# An antibody Fv interface with the RimO TRAM domain

The starting design was an antibody Fv modelled against the TRAM domain of RimO, the ribosomal protein uS12 methylthiotransferase of Pseudomonas entomophila. All structures and shifts in binding came from computation, not experiment.

Target: QQRIGKEIEVLIDEVEEQGSVGRSFFDAPEIDGSVFIDGDHGFKPGDKVRCRIVDADEYDMWAEPI

Starting design: VH: QVQLQQSGPRLVRPSQTLSLTCAISGDSVSSAFSDWSWIRQSPSRGLEWLGRTYFRSTPKNYYAVSVKSRITVNPDTSRNQFTLQLNSVTPEDTALYYCARENVSRGERRPFDYWGQGTLVTVSS VL: QSALTQPASVSGSPGQSITISCTGTSSDVPEGARISWYQQHPDKAPKVLLYDVKPSDSGVSSRFSGSKSGNTASLTISGLQAEDQADYHCSSLAKNREWVFGGGTKLTVL

The predicted pose of the binder on its target:
Amino acid sequence: QQRIGKEIEVLIDEVEEQGSVGRSFFDAPEIDGSVFIDGDHGFKPGDKVRCRIVDADEYDMWAEPI
Amino acid sequence: QVQLQQSGPRLVRPSQTLSLTCAISGDSVSSAFSDWSWIRQSPSRGLEWLGRTYFRSTPKNYYAVSVKSRITVNPDTSRNQFTLQLNSVTPEDTALYYCARENVSRGERRPFDYWGQGTLVTVSS
Amino acid sequence: QSALTQPASVSGSPGQSITISCTGTSSDVPEGARISWYQQHPDKAPKVLLYDVKPSDSGVSSRFSGSKSGNTASLTISGLQAEDQADYHCSSLAKNREWVFGGGTKLTVL
């Protein structure tokens, strides 16, 4: 809804060739889903990455590293 | 290229369990960037989404309220497939059943870009 | 009964343009939701045409276009051809995390 453009911290859970999937930290309201980050950024599972939300639906978010 | 191949019995008696399998090639059932759904189609209700299985570190499921008490969708990573079990069927469950992929791999959810061939399941005595 | 309302049928002549509507409630088409459209020929699985207002992938003709205003989305098919005769379905991810579909529209090309 009004989440696009906000900055969040993402804990990376998985890394695949097409991108990474993680979870939001702290006060991400109503988010019970995943945060998807496109592309190879060199992340590893367990990394904490600061991101900007670029898209969202009711449960998932798509983000880019800052 | 992704292909979905369905299999399973086409005739099921009332009160029994409807079981279908969807075999995947060109993608992985365990990819976090693909969610795997069952959708059915009947003349009276049109297309009806039943539920999904998806991986976020571990396998997860989400089911339509209308079938939630009777449905199970399971991935099988060793065979790269996923299954539908629908318990306690009635003739109203007679439909053409499809498996389909939800693609989330471009920074946004992409709906059902690949479908299985369909399996007409008749529930009758 | 379908969560999204589509006209049951539409018709047009070759070369004409037609529009198919798809309307839902705010819970079935939440704020910011994107409508997808599927084409289904007889005895075939549905094939995704559009997600939101964009073609889903290469191979979808530029004759198909989409628009959305509020809870109503529209699919427009320009330059109708005989092979466009098919059923057309819309769908949305509803607020309760279920995918919902329209009742379908049968397009006849006369």

Numbering is sequential along each chain. Binder residues carry the prefix VH or VL, and unprefixed residues belong to the target.

VH lay across the target's strands. In CDR-H1, VH F33 rested against a patch including G19, S20, V21 and F36, while VH S31 and VH A32 hydrogen-bonded to E16. CDR-H2 reached E14, S34 and F36, and CDR-H3 spanned F36, D38, D57 and W62. VL R34 formed a salt bridge with D55, and CDR-L3 met the loop residue Y59.

## CDR-H3 and its neighbouring loops

The first variant, VH V104H in CDR-H3, gave stronger predicted binding and became the running best. Like valine, histidine lay against F36 and made a backbone hydrogen bond to W62, while VH F33 lost its contact with E16. The flat imidazole ring may have suited these aromatic surroundings, but the contacts alone did not explain the gain.

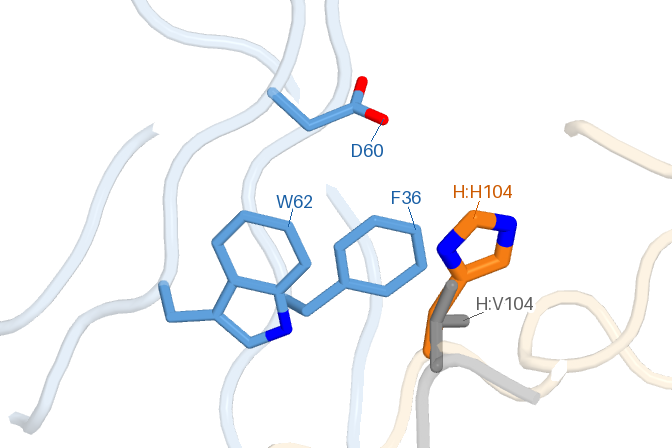
VH V104H beside F36, D60 and W62, with the old side chain gray, the new one orange and target residues blue. The close-ups each come from a single predicted structure, whose polar contacts are dashed; some don't hold up in repeat predictions, and the text doesn't count them.

With VH S57R, VH S105L and VL N96G added together, predicted binding was stronger, and all three were carried forward. In CDR-H2, VH R57 kept the backbone hydrogen bond to E14, lay along D13 and E14, and formed a salt bridge with D13, despite the nearby positive charge of R23. VH L105 settled against Q18, which serine had only grazed. In CDR-L3, a backbone hydrogen bond to Y59 passed from VL K95 to VL G96, and VL R97 gained a salt bridge with D60. No single change could be credited.

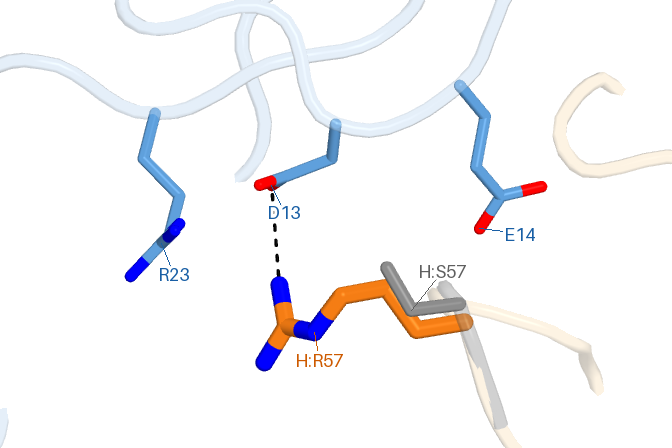
VH S57R with D13, E14 and R23.

VH R109M in CDR-H3 left predicted binding about the same and was not kept. Arginine had paired with D55 and D57 and leaned on W62, whereas methionine made no lasting contact. Those salt bridges therefore seemed to offer little net benefit here, perhaps because pairing charges requires stripping water from them.

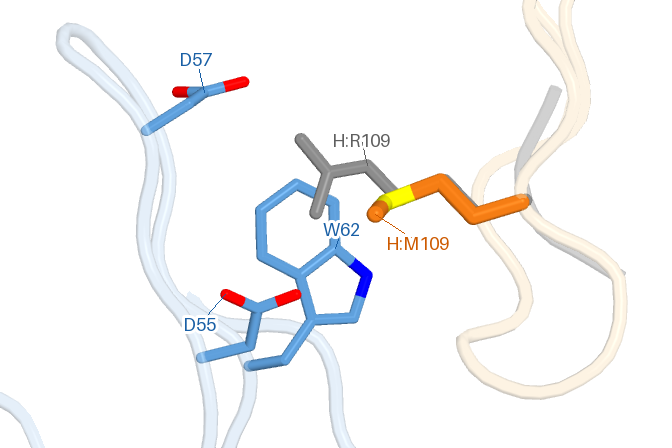
VH R109M with D55, D57 and W62.

The reversion VH H104V made predicted binding much weaker, so histidine stayed. Both residues touched F36 and bonded to W62 through the backbone. Elsewhere, VH F33 regained E16 and VH R109 lost its bridge to D55, a pairing that had just appeared dispensable. Histidine was thus favored in two backgrounds, for reasons the contacts did not reveal.

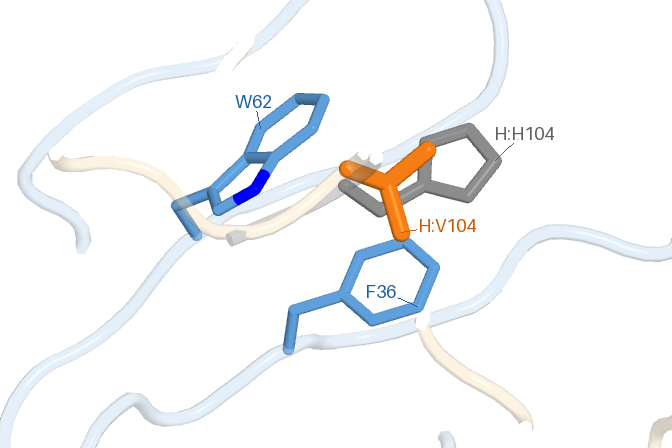
VH H104V with F36 and W62.

Predicted binding was essentially unchanged by VH L105F, and leucine was retained. Phenylalanine kept the Q18 contact and also reached D38, but a larger nonpolar surface probably gained little against these polar residues.

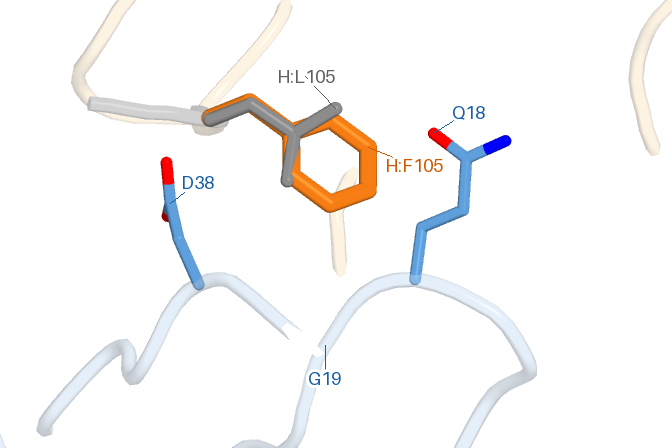
VH L105F with Q18, G19 and D38.

## The Y59 loop and the E16 strand

VL R97K in CDR-L3 made little difference to predicted binding and was set aside. Lysine preserved the packing and backbone hydrogen bond with Y59 but lost arginine's salt bridge to D60 and hydrogen bond to the D32 backbone. Neither appeared essential.

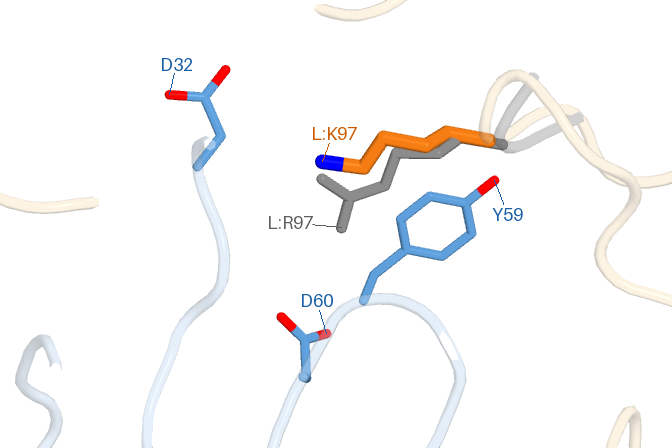
VL R97K with D32, Y59 and D60.

After VH S31Y in CDR-H1, predicted binding stayed about level, and the running best stood. Tyrosine exchanged serine's hydrogen bond to E16 for packing there and a hydrogen bond to Q18. VH A32 also closed against E14 and E16, and VH F33 against E16. The added contacts may merely have offset the lost bond.

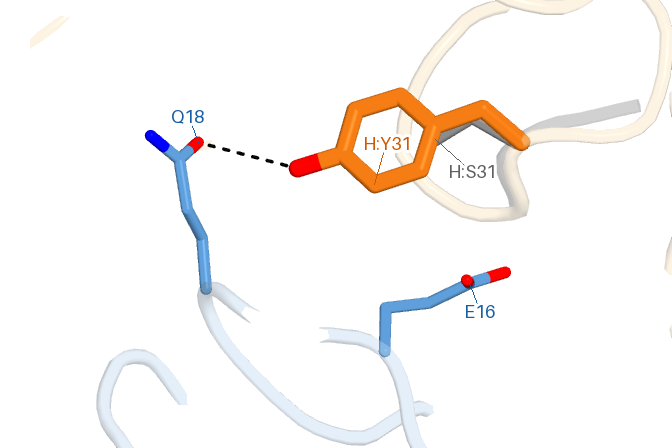
VH S31Y with E16 and Q18.

The CDR-L3 variant VL L93I roughly matched the running best in predicted binding and was not adopted. Leucine had touched Y59, while isoleucine, which branches nearer the backbone, had no consistent partner. This contact seemed to contribute little.

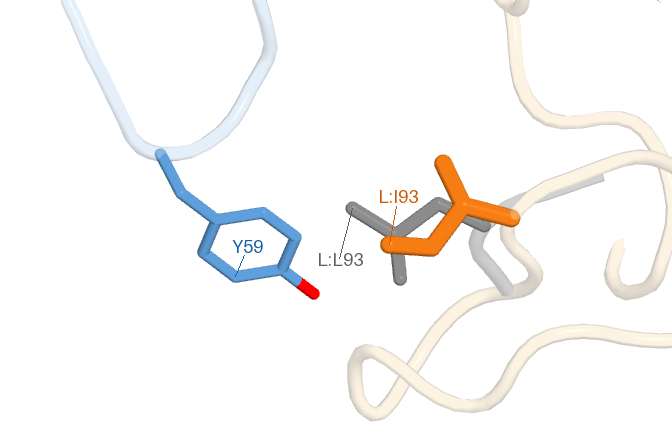
VL L93I with Y59.

For VH F33S, predicted binding was much weaker, and phenylalanine remained. Its ring had covered G19, S20, V21 and F36, whereas serine offered only a hydrogen bond to E16. The small residues G19 and S20 likely left room for a ring beside the hydrophobic V21 and F36, a space serine could not fill.

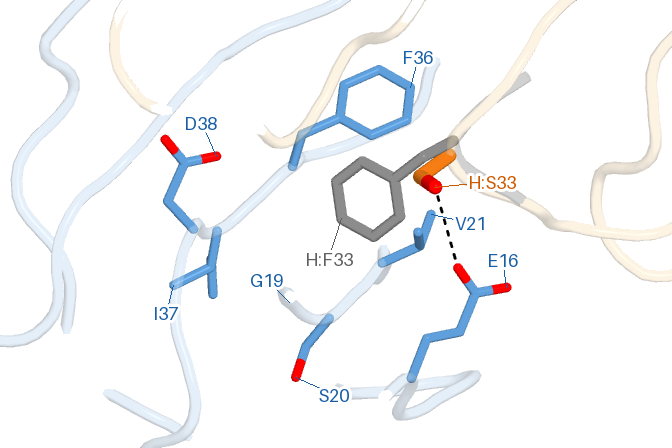
VH F33S with E16, G19, S20, V21 and F36.

## The acidic surface around W62

Combining VH R106E, VH R109S and VL G96T produced much weaker predicted binding, and none was kept. VH R106 had made a backbone hydrogen bond to D38, contacted V54 and W62, and paired with E64. VH R109 had engaged D55, D57 and W62, and the VL G96 backbone had bonded to Y59. The variant could not be placed reliably, so its contacts were unknown. Removing two positive charges and adding a negative one plausibly disfavored this acidic surface, although threonine might also have disturbed CDR-L3.

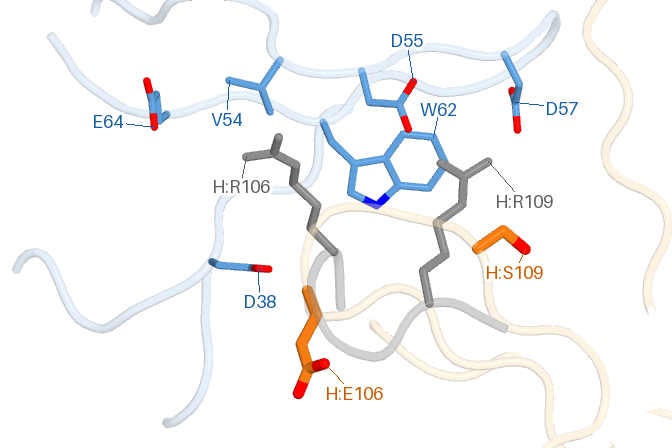
VH R106E and VH R109S with D38, V54, D55, D57, W62 and E64.

VH E108R in CDR-H3 yielded much stronger predicted binding and joined the running best. Glutamate had made no stable contact, and arginine only brushed D55 and W62. Around it, VH R109 gained a salt bridge to D60, VL A94 a backbone hydrogen bond to Y59, and VH F33 contact with E16, while VH R106 let go of V54, W62 and E64. With so little direct contact, the benefit probably came from turning repulsion into attraction near the target's carboxylates.

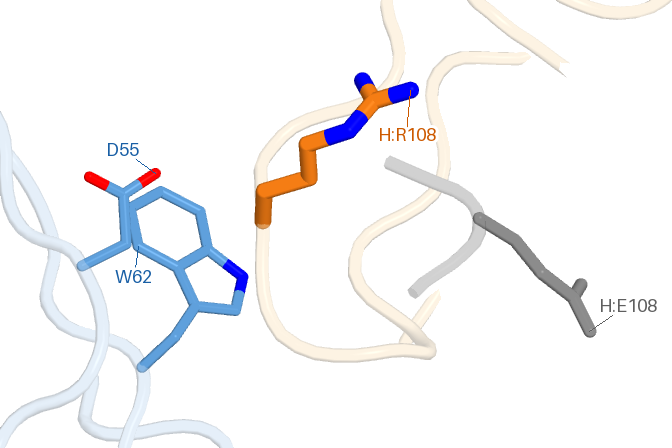
VH E108R with D55 and W62, the old binder superimposed on the new pose.

## Contacts across VH and VL

Together, VH F33H, VH G107V and VL R97W left predicted binding much weaker and were discarded. Histidine still covered the G19, S20, V21 and F36 patch, and hydrogen-bonded to E16 and the S20 backbone. Valine pressed on V54, where glycine had only skimmed the surface. Tryptophan held Y59 but lost the D60 salt bridge. Burying a more polar ring, restricting CDR-H3 or removing a positive charge could each have contributed.

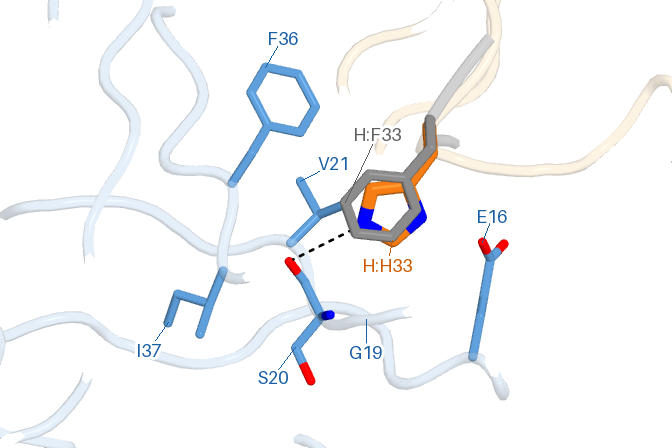
VH F33H with E16, G19, S20, V21 and F36.

A variant carrying VH R109M, VL G32Q and VL R97F showed much weaker predicted binding and was dropped. Methionine retained W62 but lost the bridges to D57 and D60, and phenylalanine retained Y59 but lost D60. In CDR-L1, glutamine added contacts that glycine had lacked, lying against Q1 and D57 and bonding to the Q1 backbone. Since VH R109M alone had been tolerated in an earlier background, the combined loss of positive charge was a plausible but unisolated cause.

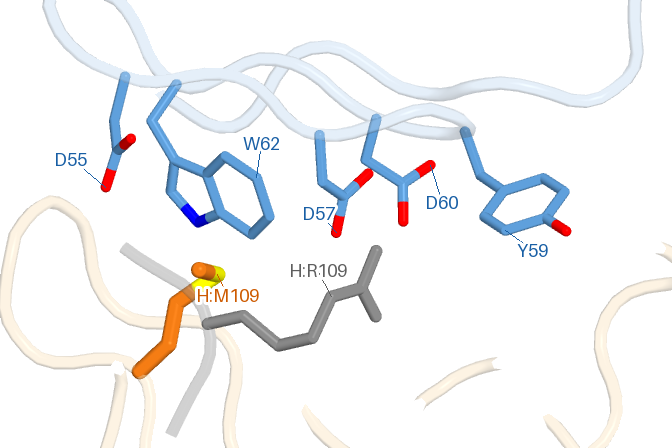
VH R109M with D55, D57, Y59, D60 and W62.

Predicted binding held about steady with VL R34K in CDR-L1, so arginine stayed. Both residues formed the D55 salt bridge, suggesting that either positive side chain sufficed.

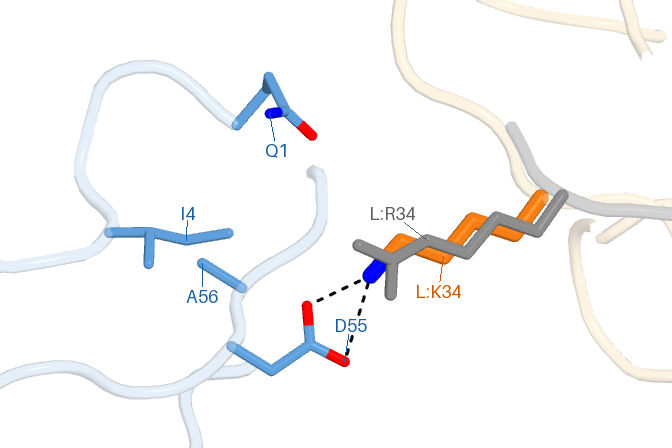
VL R34K with Q1, I4, D55 and A56.

VH R57S, VH P59W and VL R34K jointly had little effect on predicted binding and were not carried forward. Serine kept the backbone bond to E14 but gave up arginine's packing and D13 salt bridge, along with the like-charge encounter with R23. Tryptophan found no steady partner, and lysine still paired with D55. Elsewhere, VH K60 gained a salt bridge to D32, VL R97 bonded to the D32 backbone, and VH R56 lost its bond to S34. These gains and losses may have cancelled.

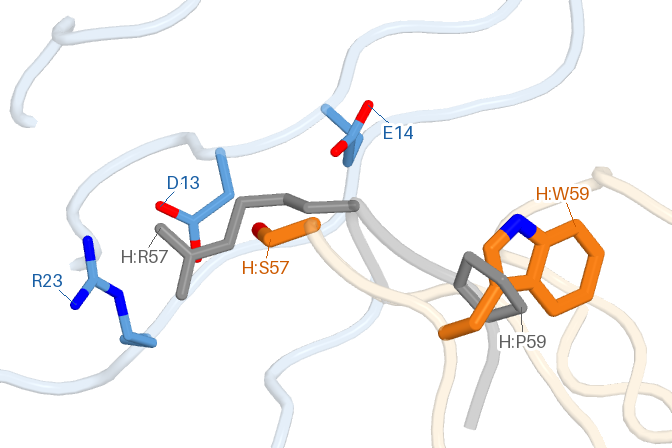
VH R57S and VH P59W with D13, E14 and R23.

## The whole interface

The best design overall carried VH S57R, VH V104H, VH S105L, VH E108R and VL N96G. Its predicted binding was much stronger than that of the starting design, and its interface was modelled with confidence.

Final design: VH: QVQLQQSGPRLVRPSQTLSLTCAISGDSVSSAFSDWSWIRQSPSRGLEWLGRTYFRRTPKNYYAVSVKSRITVNPDTSRNQFTLQLNSVTPEDTALYYCARENHLRGRRRPFDYWGQGTLVTVSS VL: QSALTQPASVSGSPGQSITISCTGTSSDVPEGARISWYQQHPDKAPKVLLYDVKPSDSGVSSRFSGSKSGNTASLTISGLQAEDQADYHCSSLAKGREWVFGGGTKLTVL

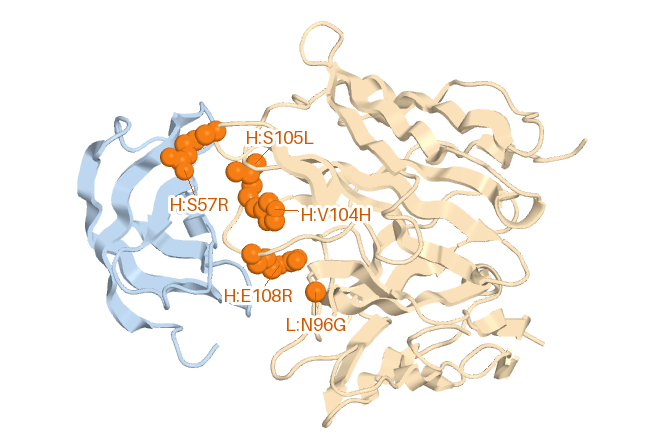
The final complex, with the target pale blue, the binder pale orange and side chains that differ from the start as orange spheres.

The predictions favored a binder that set rings against the strands around F36 and positive charge near the acidic surface around W62. The clearest preferences were phenylalanine at VH 33, histidine over valine at VH 104, and arginine over glutamate at VH 108. Arginine or lysine served at VL 34, opposite D55, and at VL 97, where CDR-L3 held Y59 through packing and backbone hydrogen bonds. Larger aromatics at VH 31 and VH 105 added contacts without predicted benefit. The predictions disfavored a small polar residue at VH 33 and, less certainly because the changes came in groups, combinations that stripped positive charge from CDR-H3 or CDR-L3.